# Shaping a minibinder against OHCU decarboxylase

The target is 2-oxo-4-hydroxy-4-carboxy-5-ureidoimidazoline (OHCU) decarboxylase from Actinomycetes, an enzyme of uric acid breakdown. The site is formed by several helices and neighboring loops, with a mixture of nonpolar, polar and charged side chains.

Target sequence: MTTTRDTLLGCLSVPRWADDVLAGQPYADRPALLRAADAAARELTDEELDQALASHPRIGERGGERSRREQAGVDPAAGDTAERLAAGNAAYEERFGRVFLIRAAGRDAEEILGELDRRLRNDDVAERAEAVGNLREIALLRLEASL

The binder has 70 residues and three helices, and starts as: SELSIFERYARMAEIALRIARENPDDPEIRDPAYNFLIDAWAFLSNFGADLLLPPEVQEEARRRYEERNQ

The two are predicted to dock like this:
């Protein structure tokens, strides 16, 4: 079981992580690859977190409000929910200076809003740990989907 | 059964890309459609839901986002 450096960097933009996973190739099977990728991602440093998040798009810089209003025109409850998510994300970015990331797969919007509210009350050290954990989960989902 | 807000945005983004590509010579249709694609992709990416978009849709949105924010 093999993958490429470009595939790995698309999952998580951290060269050390990508190179660590590549160094273990070939893997016996898909679970073996994913376990190695998980282990390497648990070693993410604060600098690596900052690097990975710096390239993420920011909501609202290019007028995401129109997309939310169009959804509200079709389903007002869904439009209200999208506005609450965007407002929460903006508050998070203002407080912590980085994009809010969470593994949304398998969760509904109210669960995500609840997590946003909880994490906004974290101190900086606790919140960096949350961000690392979520980024790792997202990277593994992206990698699994690529295989 | 019922689509989450993330799944709705992903479906609308795919439709927007199709509309933009089907109307290359009509900027009044094309340009808003590409803008919606970019906005939806940014929203999904921030909530870790970008995997709901096919890889080609993500790549087009990312490319156009980068061009707008140069």
């Amino acid at each position: 079981m093999t993958t490429t450096r470009d595939t790995l960097l698309g999952c998580l933009s951290v060269p050390r992580w990508a190179d660590d996973v590549l160094a273990g190739q070939p893997y016996a099977d898909r679970p073996a690859l994913l376990r190695a990728a998980d282990a390497a991602a648990r070693e993410l440093t604060d600098e690596e977190l900052d690097q990975a998040l710096a390239s993420h798009p920011r909501i609202g810089e290019r007028g995401g409000e129109r997309s939310r209003r169009e959804q509200a025109g079709v389903d007002p409850a869904a439009g209200d929910t999208a506005e609450r998510l965007a407002a929460g994300n903006a508050a998070y970015e203002e407080r912590f200076g980085r994009v809010f990331l969470i593994r949304a797969a398998g969760r509904d919007a109210e669960e995500i809003l609840g997590e946003l509210d909880r994490r906004l009350r974290n101190d900086d050290v606790a919140e960096r740990a949350e961000a690392v954990g979520n980024l790792r989960e997202i990277a593994l989902l992206r990698l699994e989907a690529s295989l | 059964s019922e689509l989450s807000i993330f799944e709705r945005y992903a479906r609308m983004a795919e439709i927007a890309l199709r509309i933009a590509r089907e109307n290359p010579d009509d900027p009044e249709i094309r340009d808003p459609a590409y803008n919606f694609l970019i906005d939806a992709w940014a929203f999904l990416s921030n909530f870790g839901a970008d995997l709901l978009l096919p890889p080609e849709v993500q790549e087009e949105a990312r490319r156009r986002y980068e061009e707008r924010n140069q």

All structures and changes in binding described here are predicted, not measured. Each round mutates the working design, meaning the best design so far, and is compared with it.

## The two main helices and the adjoining loop

Round 1 tries N46F in binder helix 2, where Asn46 rests against the target's Ile59. The variant ranks lower and is set aside. No reliable bound arrangement emerges, so there are no new contacts to read, but a rigid aromatic ring may fit this spot poorly.

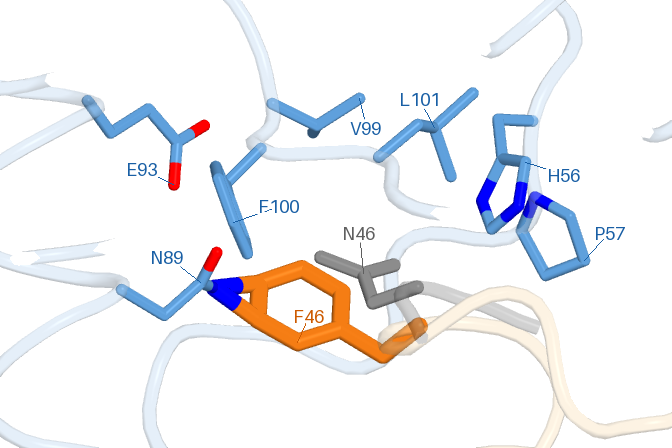
N46F is shown with the old side chain in gray, the new one in orange, and target residues including His56, Asn89 and Phe100 in blue. In every panel, a dashed line is a polar contact in that particular model; only those that persist from model to model count as bonds in the text.

Round 2 makes I5F in helix 1, where Ile5 touches the target's Ala82. The calculation favors the mutation, and it joins the working design. Phe5 spreads across target residues Ala78, Thr81, Ala82, Leu85 and Ala109, while the binder's Phe6, Met12 and Phe36 also gain contacts. A patch lined largely with small side chains probably leaves room for a ring to bury more nonpolar surface.

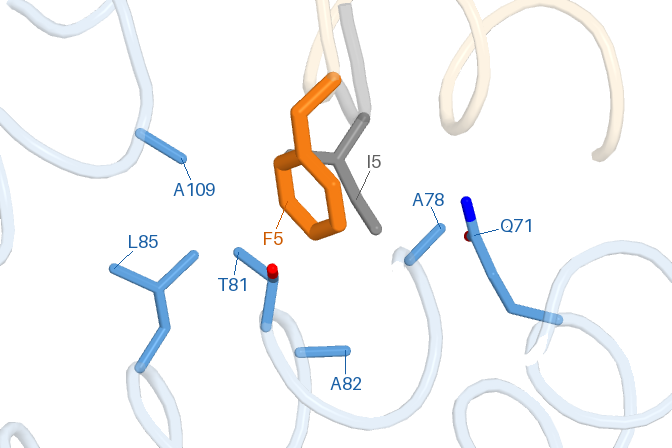
I5F is shown with target residues Ala78, Thr81, Ala82, Leu85 and Ala109.

In round 3, D50E lengthens an acid in the loop after helix 2, where Asp50 forms a salt bridge with the target's Arg142. This variant outperforms the working design in silico and replaces it. Glu50 keeps the bridge, and the backbones of binder Ser45 and Asn46 gain hydrogen bonds to target Arg142 and Ile102, respectively, although Asn46 loses one to target Pro57. The extra methylene may let the end of the helix settle while the charges stay paired.

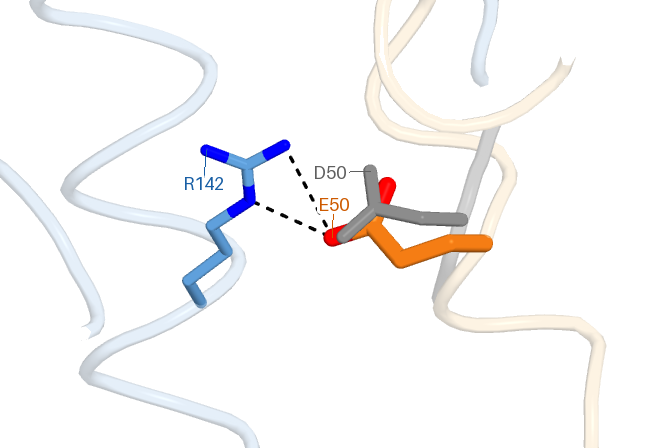
D50E is shown beside the target's Arg142.

Round 4 introduces N46M. By now Asn46 lies against the target's Leu101 and shares a backbone hydrogen bond with its Ile102. The variant ranks higher, so Met46 is carried forward. It retains the backbone bond and meets the target's Asn89. A flexible, unbranched, nonpolar chain can plausibly adapt to a space that suits a ring less well.

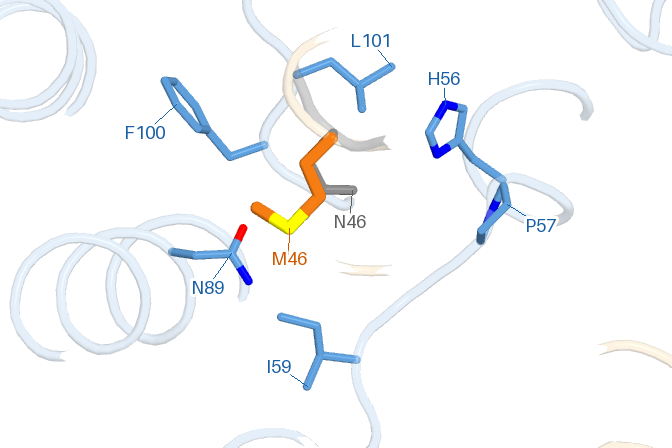
N46M is shown among target residues including Asn89, Phe100 and Leu101.

Round 5 tests A42M in helix 2, where Ala42 only grazes target residues Pro57, Arg58 and Ile59. The calculation strongly disfavors it, and alanine stays. Met42 presses on Ile59, but the binder's Tyr65, in helix 3, loses its hydrogen bond to the backbone of target Arg58. Added bulk may shift the binder against this target loop, at a cost that new packing cannot repay.

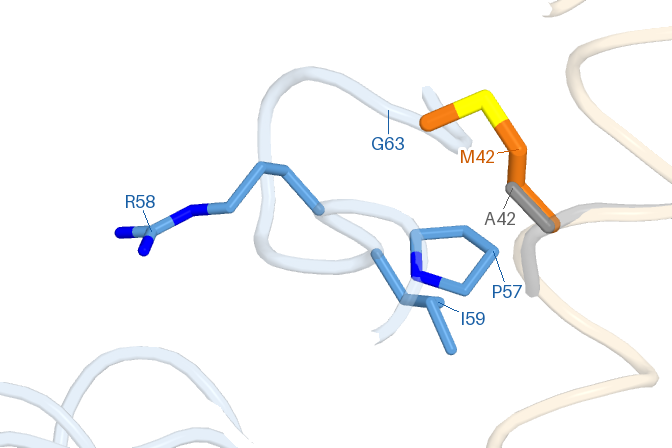
A42M is shown with the target's Pro57, Arg58, Ile59 and Gly63.

## Around the target's Arg142

Round 6 combines R8Q, F43H and E50V. The binder's Arg8 and Glu50 form salt bridges with target Asp75 and Arg142, respectively, and its Phe43 contacts target Ile59 and Leu85. The combination ranks far lower and is dropped. The binder can no longer be placed with confidence. Two charge pairs are removed and a nonpolar ring becomes more polar, but these costs cannot be separated.

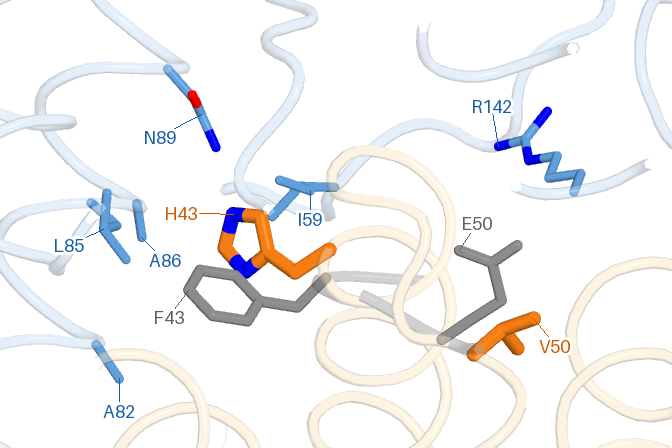
F43H and E50V are shown with target residues including Ile59, Leu85 and Arg142.

Round 7 makes G48R in the binder loop, where Gly48 lightly brushes the target's Ile102, Ile138 and Arg142. It underperforms by a wide margin in silico, so glycine remains. The model finds no convincing complex. Arginine may crowd the site, repel Arg142 or prevent a backbone turn that glycine allows.

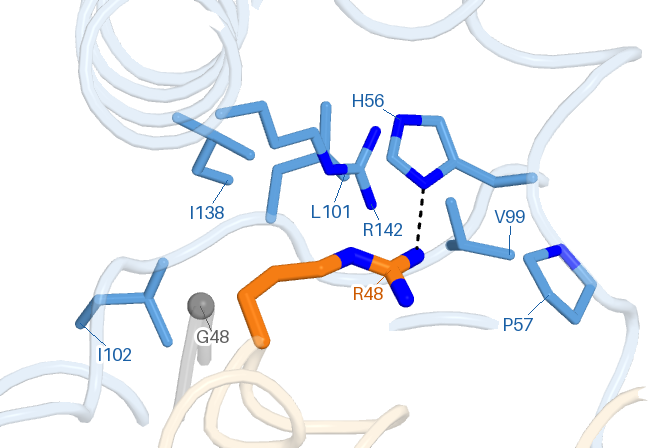
G48R is shown with target residues including Ile102, Ile138 and Arg142.

In round 8, E50A replaces the glutamate paired with the target's Arg142. The mutation is strongly disfavored by the calculation and is not kept. Ala50 has no lasting contact with the target, and the links from binder Ser45 to Arg142 and from binder Arg8 to target Asp75 disappear. The Glu50 salt bridge therefore seems to steady more than its own position.

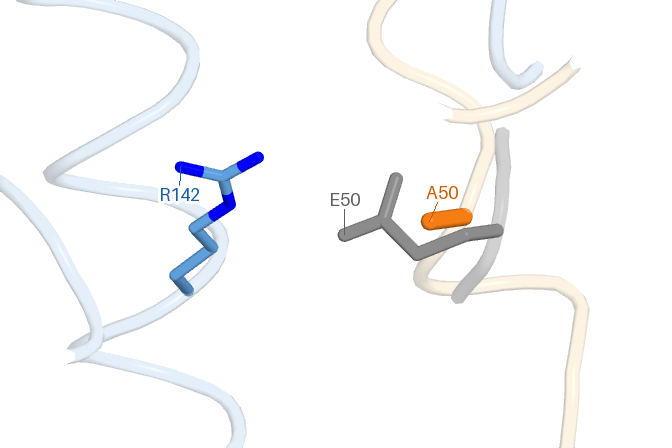
E50A is shown next to the target's Arg142.

## Helix 1 and the end of helix 2

Round 9 tries Y9L in helix 1, where Tyr9 leans on the target's Gln71. The variant ranks lower, leaving tyrosine in place. Leu9 scarcely reaches target Ser67 and Gln71, and the binder's Met12 loses touch with target Val74. A shorter, purely nonpolar side chain is probably a poor partner for serine and glutamine.

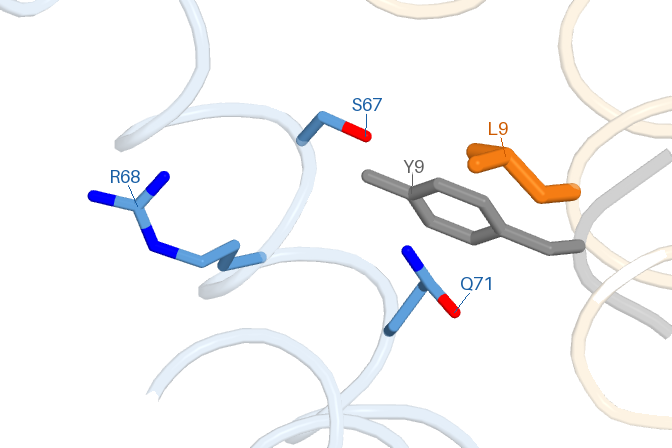
Y9L is shown with the target's Ser67, Arg68 and Gln71.

Round 10 applies M46A to the methionine that touches target Asn89 and bonds through its backbone to target Ile102. Alanine underperforms in silico and is discarded. Ala46 contacts the target's Ile59 instead, and the backbone bond is lost, as is the bond from binder Ser45 to target Arg142. A methyl group appears too small to seat this end of the helix.

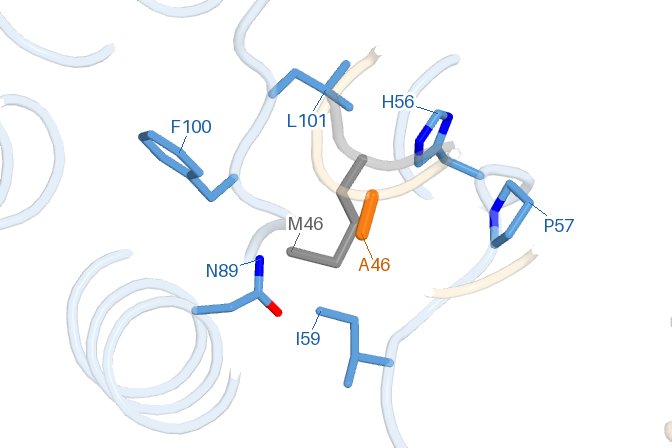
M46A is shown among target residues including Ile59, Asn89 and Leu101.

Round 11 brings together F5V, M46Q and F47H. Phe5 covers the target patch around Ala82, and Met46 meets target Asn89. Phe47 lies against target Leu85, Ile102, Ala104 and Ile112, with a backbone hydrogen bond to Ala104. The variant ranks far below the working design, which stands. No dependable binding geometry is found. Shrinking one hydrophobic side chain and making two others more polar likely undermines packing, though no single mutation can be blamed.

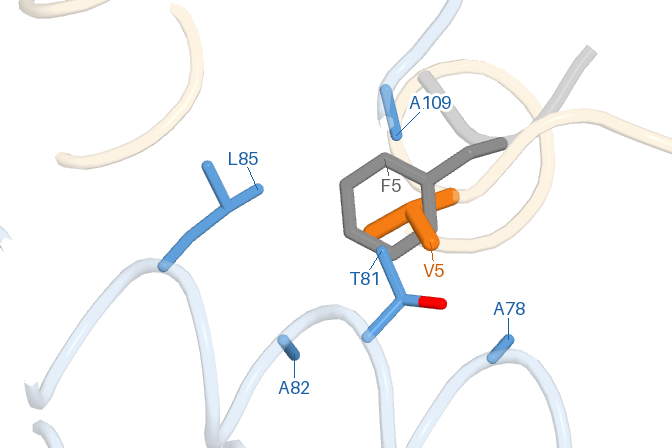
F5V is shown with the variant laid onto the earlier design's pose, near target Ala78, Thr81, Ala82, Leu85 and Ala109.

## The binder loop and the face around the target's Gln71

Round 12 tests E50Q, exchanging the acid that pairs with target Arg142 for an amide of similar size. The calculation disfavors it heavily, and Glu50 stays. The binder's position becomes uncertain. Since glutamine preserves length and can still form hydrogen bonds, the negative charge is probably what it lacks.

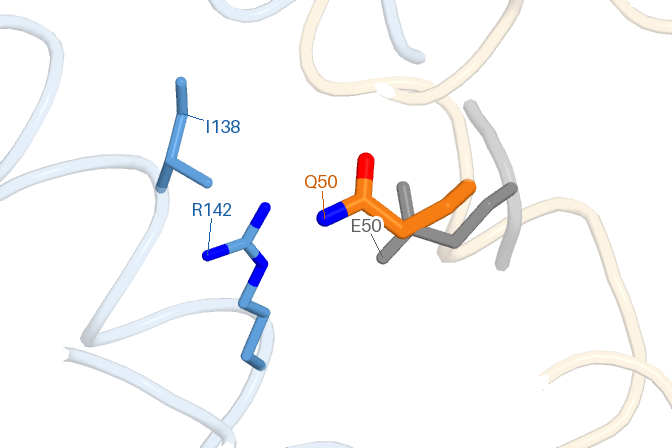
E50Q is shown with the target's Ile138 and Arg142.

Round 13 combines Y9E, R18E and A49L. Tyr9 rests on the target's Gln71, while neither Arg18 in helix 1 nor Ala49 in the loop makes a persistent target contact. The variant ranks far higher, and all three mutations enter the working design.

Glu9 forms hydrogen bonds with target Ser67 and Gln71, Leu49 covers target Ala104 and Ala105, and Glu18 has no regular partner on the target. The binder's Phe5 gains a backbone hydrogen bond to Gln71, while its Arg8 gives up the salt bridge to target Asp75. Better polar pairing and added nonpolar burial are both plausible causes, as is the more negative overall charge, but their shares are unknown.

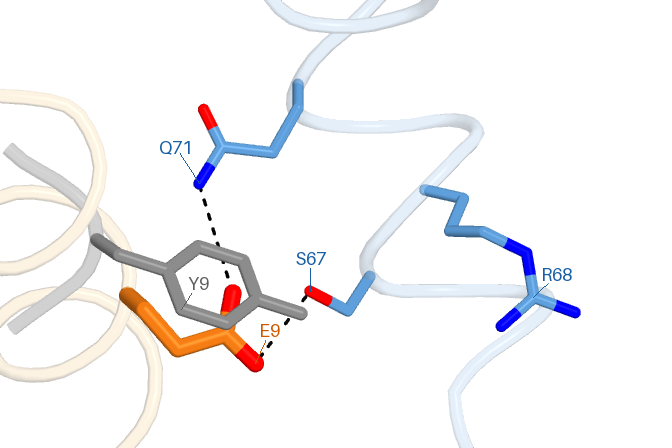
Y9E is shown with the target's Ser67, Arg68 and Gln71.

In round 14, E50D returns the partner of target Arg142 to its starting length. The variant underperforms in silico, so glutamate is retained. Asp50 still makes the salt bridge, and binder Leu51 even gains contact with target Ala145, so the contacts do not explain the drop. The preference for the longer acid does agree with round 3.

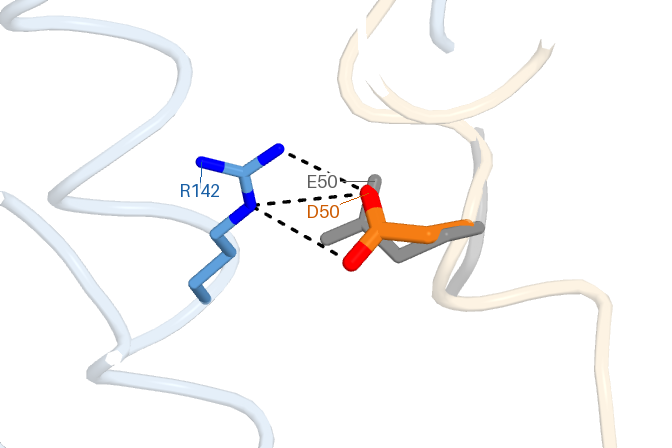
E50D is shown beside the target's Arg142.

Round 15 makes E50R, reversing the charge of the residue bridged to target Arg142. It ranks far lower and is not adopted. No trustworthy complex is predicted, presumably because attraction has given way to repulsion between two arginines.

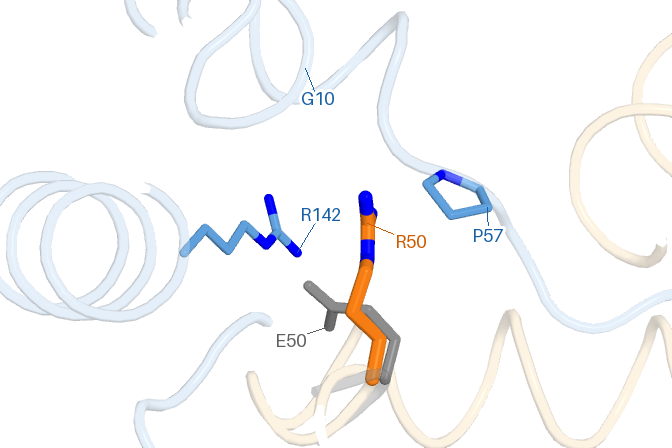
E50R is shown with the target's Gly10, Pro57 and Arg142.

## Along the target loop from Phe100 to Ala104

Round 16 tries M46F. In the working design, Met46 sits among target His56, Asn89, Phe100 and Leu101 and keeps its backbone bond to target Ile102. The calculation strongly disfavors the change, and methionine remains. Phe46 touches target His56, Ile59, Asn89, Val99 and Phe100, but its backbone now bonds to His56 in place of Ile102. In helix 1, binder Phe5 and Arg8 lose their hydrogen bonds to target Gln71. The ring seems to fit only by displacing the binder, which is consistent with round 1.

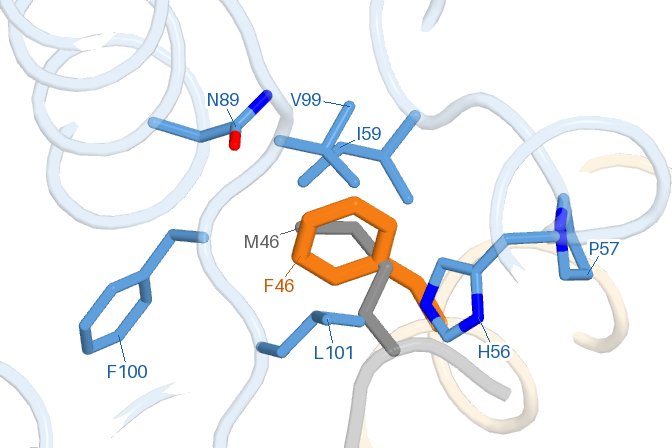
M46F is shown among target residues including His56, Ile59, Asn89, Val99 and Phe100.

Round 17 joins R8Y, M46I and L51Y. Arg8 bonds to target Gln71 and touches target Val74, Met46 occupies the pocket just described, and Leu51 lies on target Leu141 and Arg142. This set greatly underperforms in silico and is dropped. Tyr8 finds no stable partner, Ile46 keeps the backbone bond but packs against target Ile59 instead, and Tyr51 moves to target Ala145. Branched isoleucine may lack methionine's reach, although any of the three mutations could drive the loss.

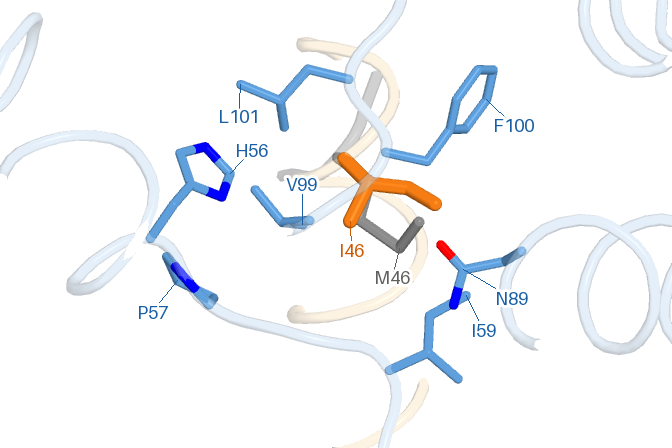
M46I is shown with target residues including His56, Ile59, Asn89 and Phe100.

Round 18 introduces F47Q at the end of helix 2, where Phe47 nestles against target Ile102, Ala104 and Ile112 and shares a backbone hydrogen bond with Ala104. The variant ranks far lower, so phenylalanine is kept. The model cannot settle on a bound position. A polar amide is likely a poor substitute for a ring among these aliphatic side chains.

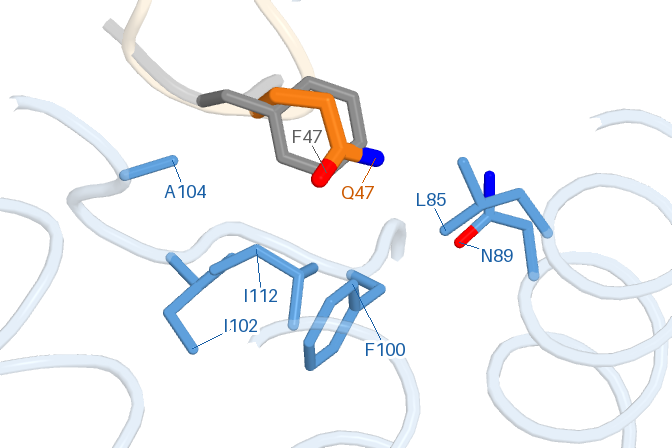
F47Q is shown with the variant laid onto the earlier design's pose, near target residues including Ile102, Ala104 and Ile112.

## The whole interface

The best design overall comes from round 13 and carries I5F, Y9E, R18E, N46M, A49L and D50E. It ranks far higher than the starting design, and its interface is predicted with confidence.

Final sequence: SELSFFEREARMAEIALEIARENPDDPEIRDPAYNFLIDAWAFLSMFGLELLLPPEVQEEARRRYEERNQ

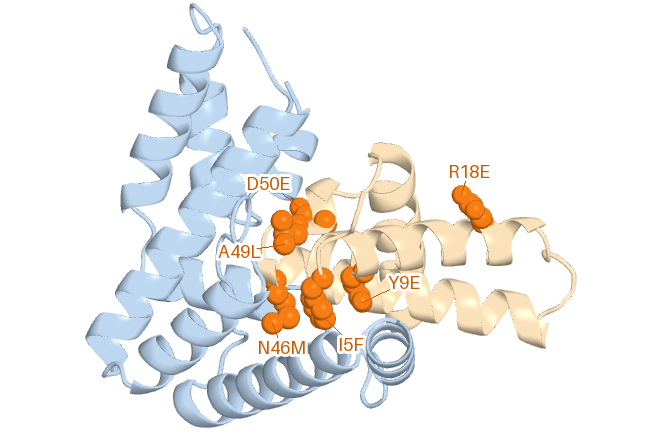
The final complex is shown with the target in pale blue, the binder in pale orange, and the side chains that differ from the start as orange spheres.

The predictions favor a binder with hydrophobic anchors of particular shapes. Position 5 does better with an aromatic ring over the target's alanine-rich patch, and position 47 with phenylalanine against target Ile102 and Ile112. Position 46 prefers long, flexible methionine to asparagine, alanine or phenylalanine. Backbone hydrogen bonds from binder positions 46 and 47 to target Ile102 and Ala104 accompany this packing.

Opposite the target's Arg142, the predictions call for a negative charge at binder position 50, with glutamate ahead of aspartate. They also favor a design with hydrogen-bonding Glu9 and nonpolar Leu49, though these are tested only together and alongside Glu18. The changes to avoid are bulky replacements for the binder's Ala42 or Gly48, leucine at position 9, a polar side chain at position 47, and a neutral or positive one at position 50.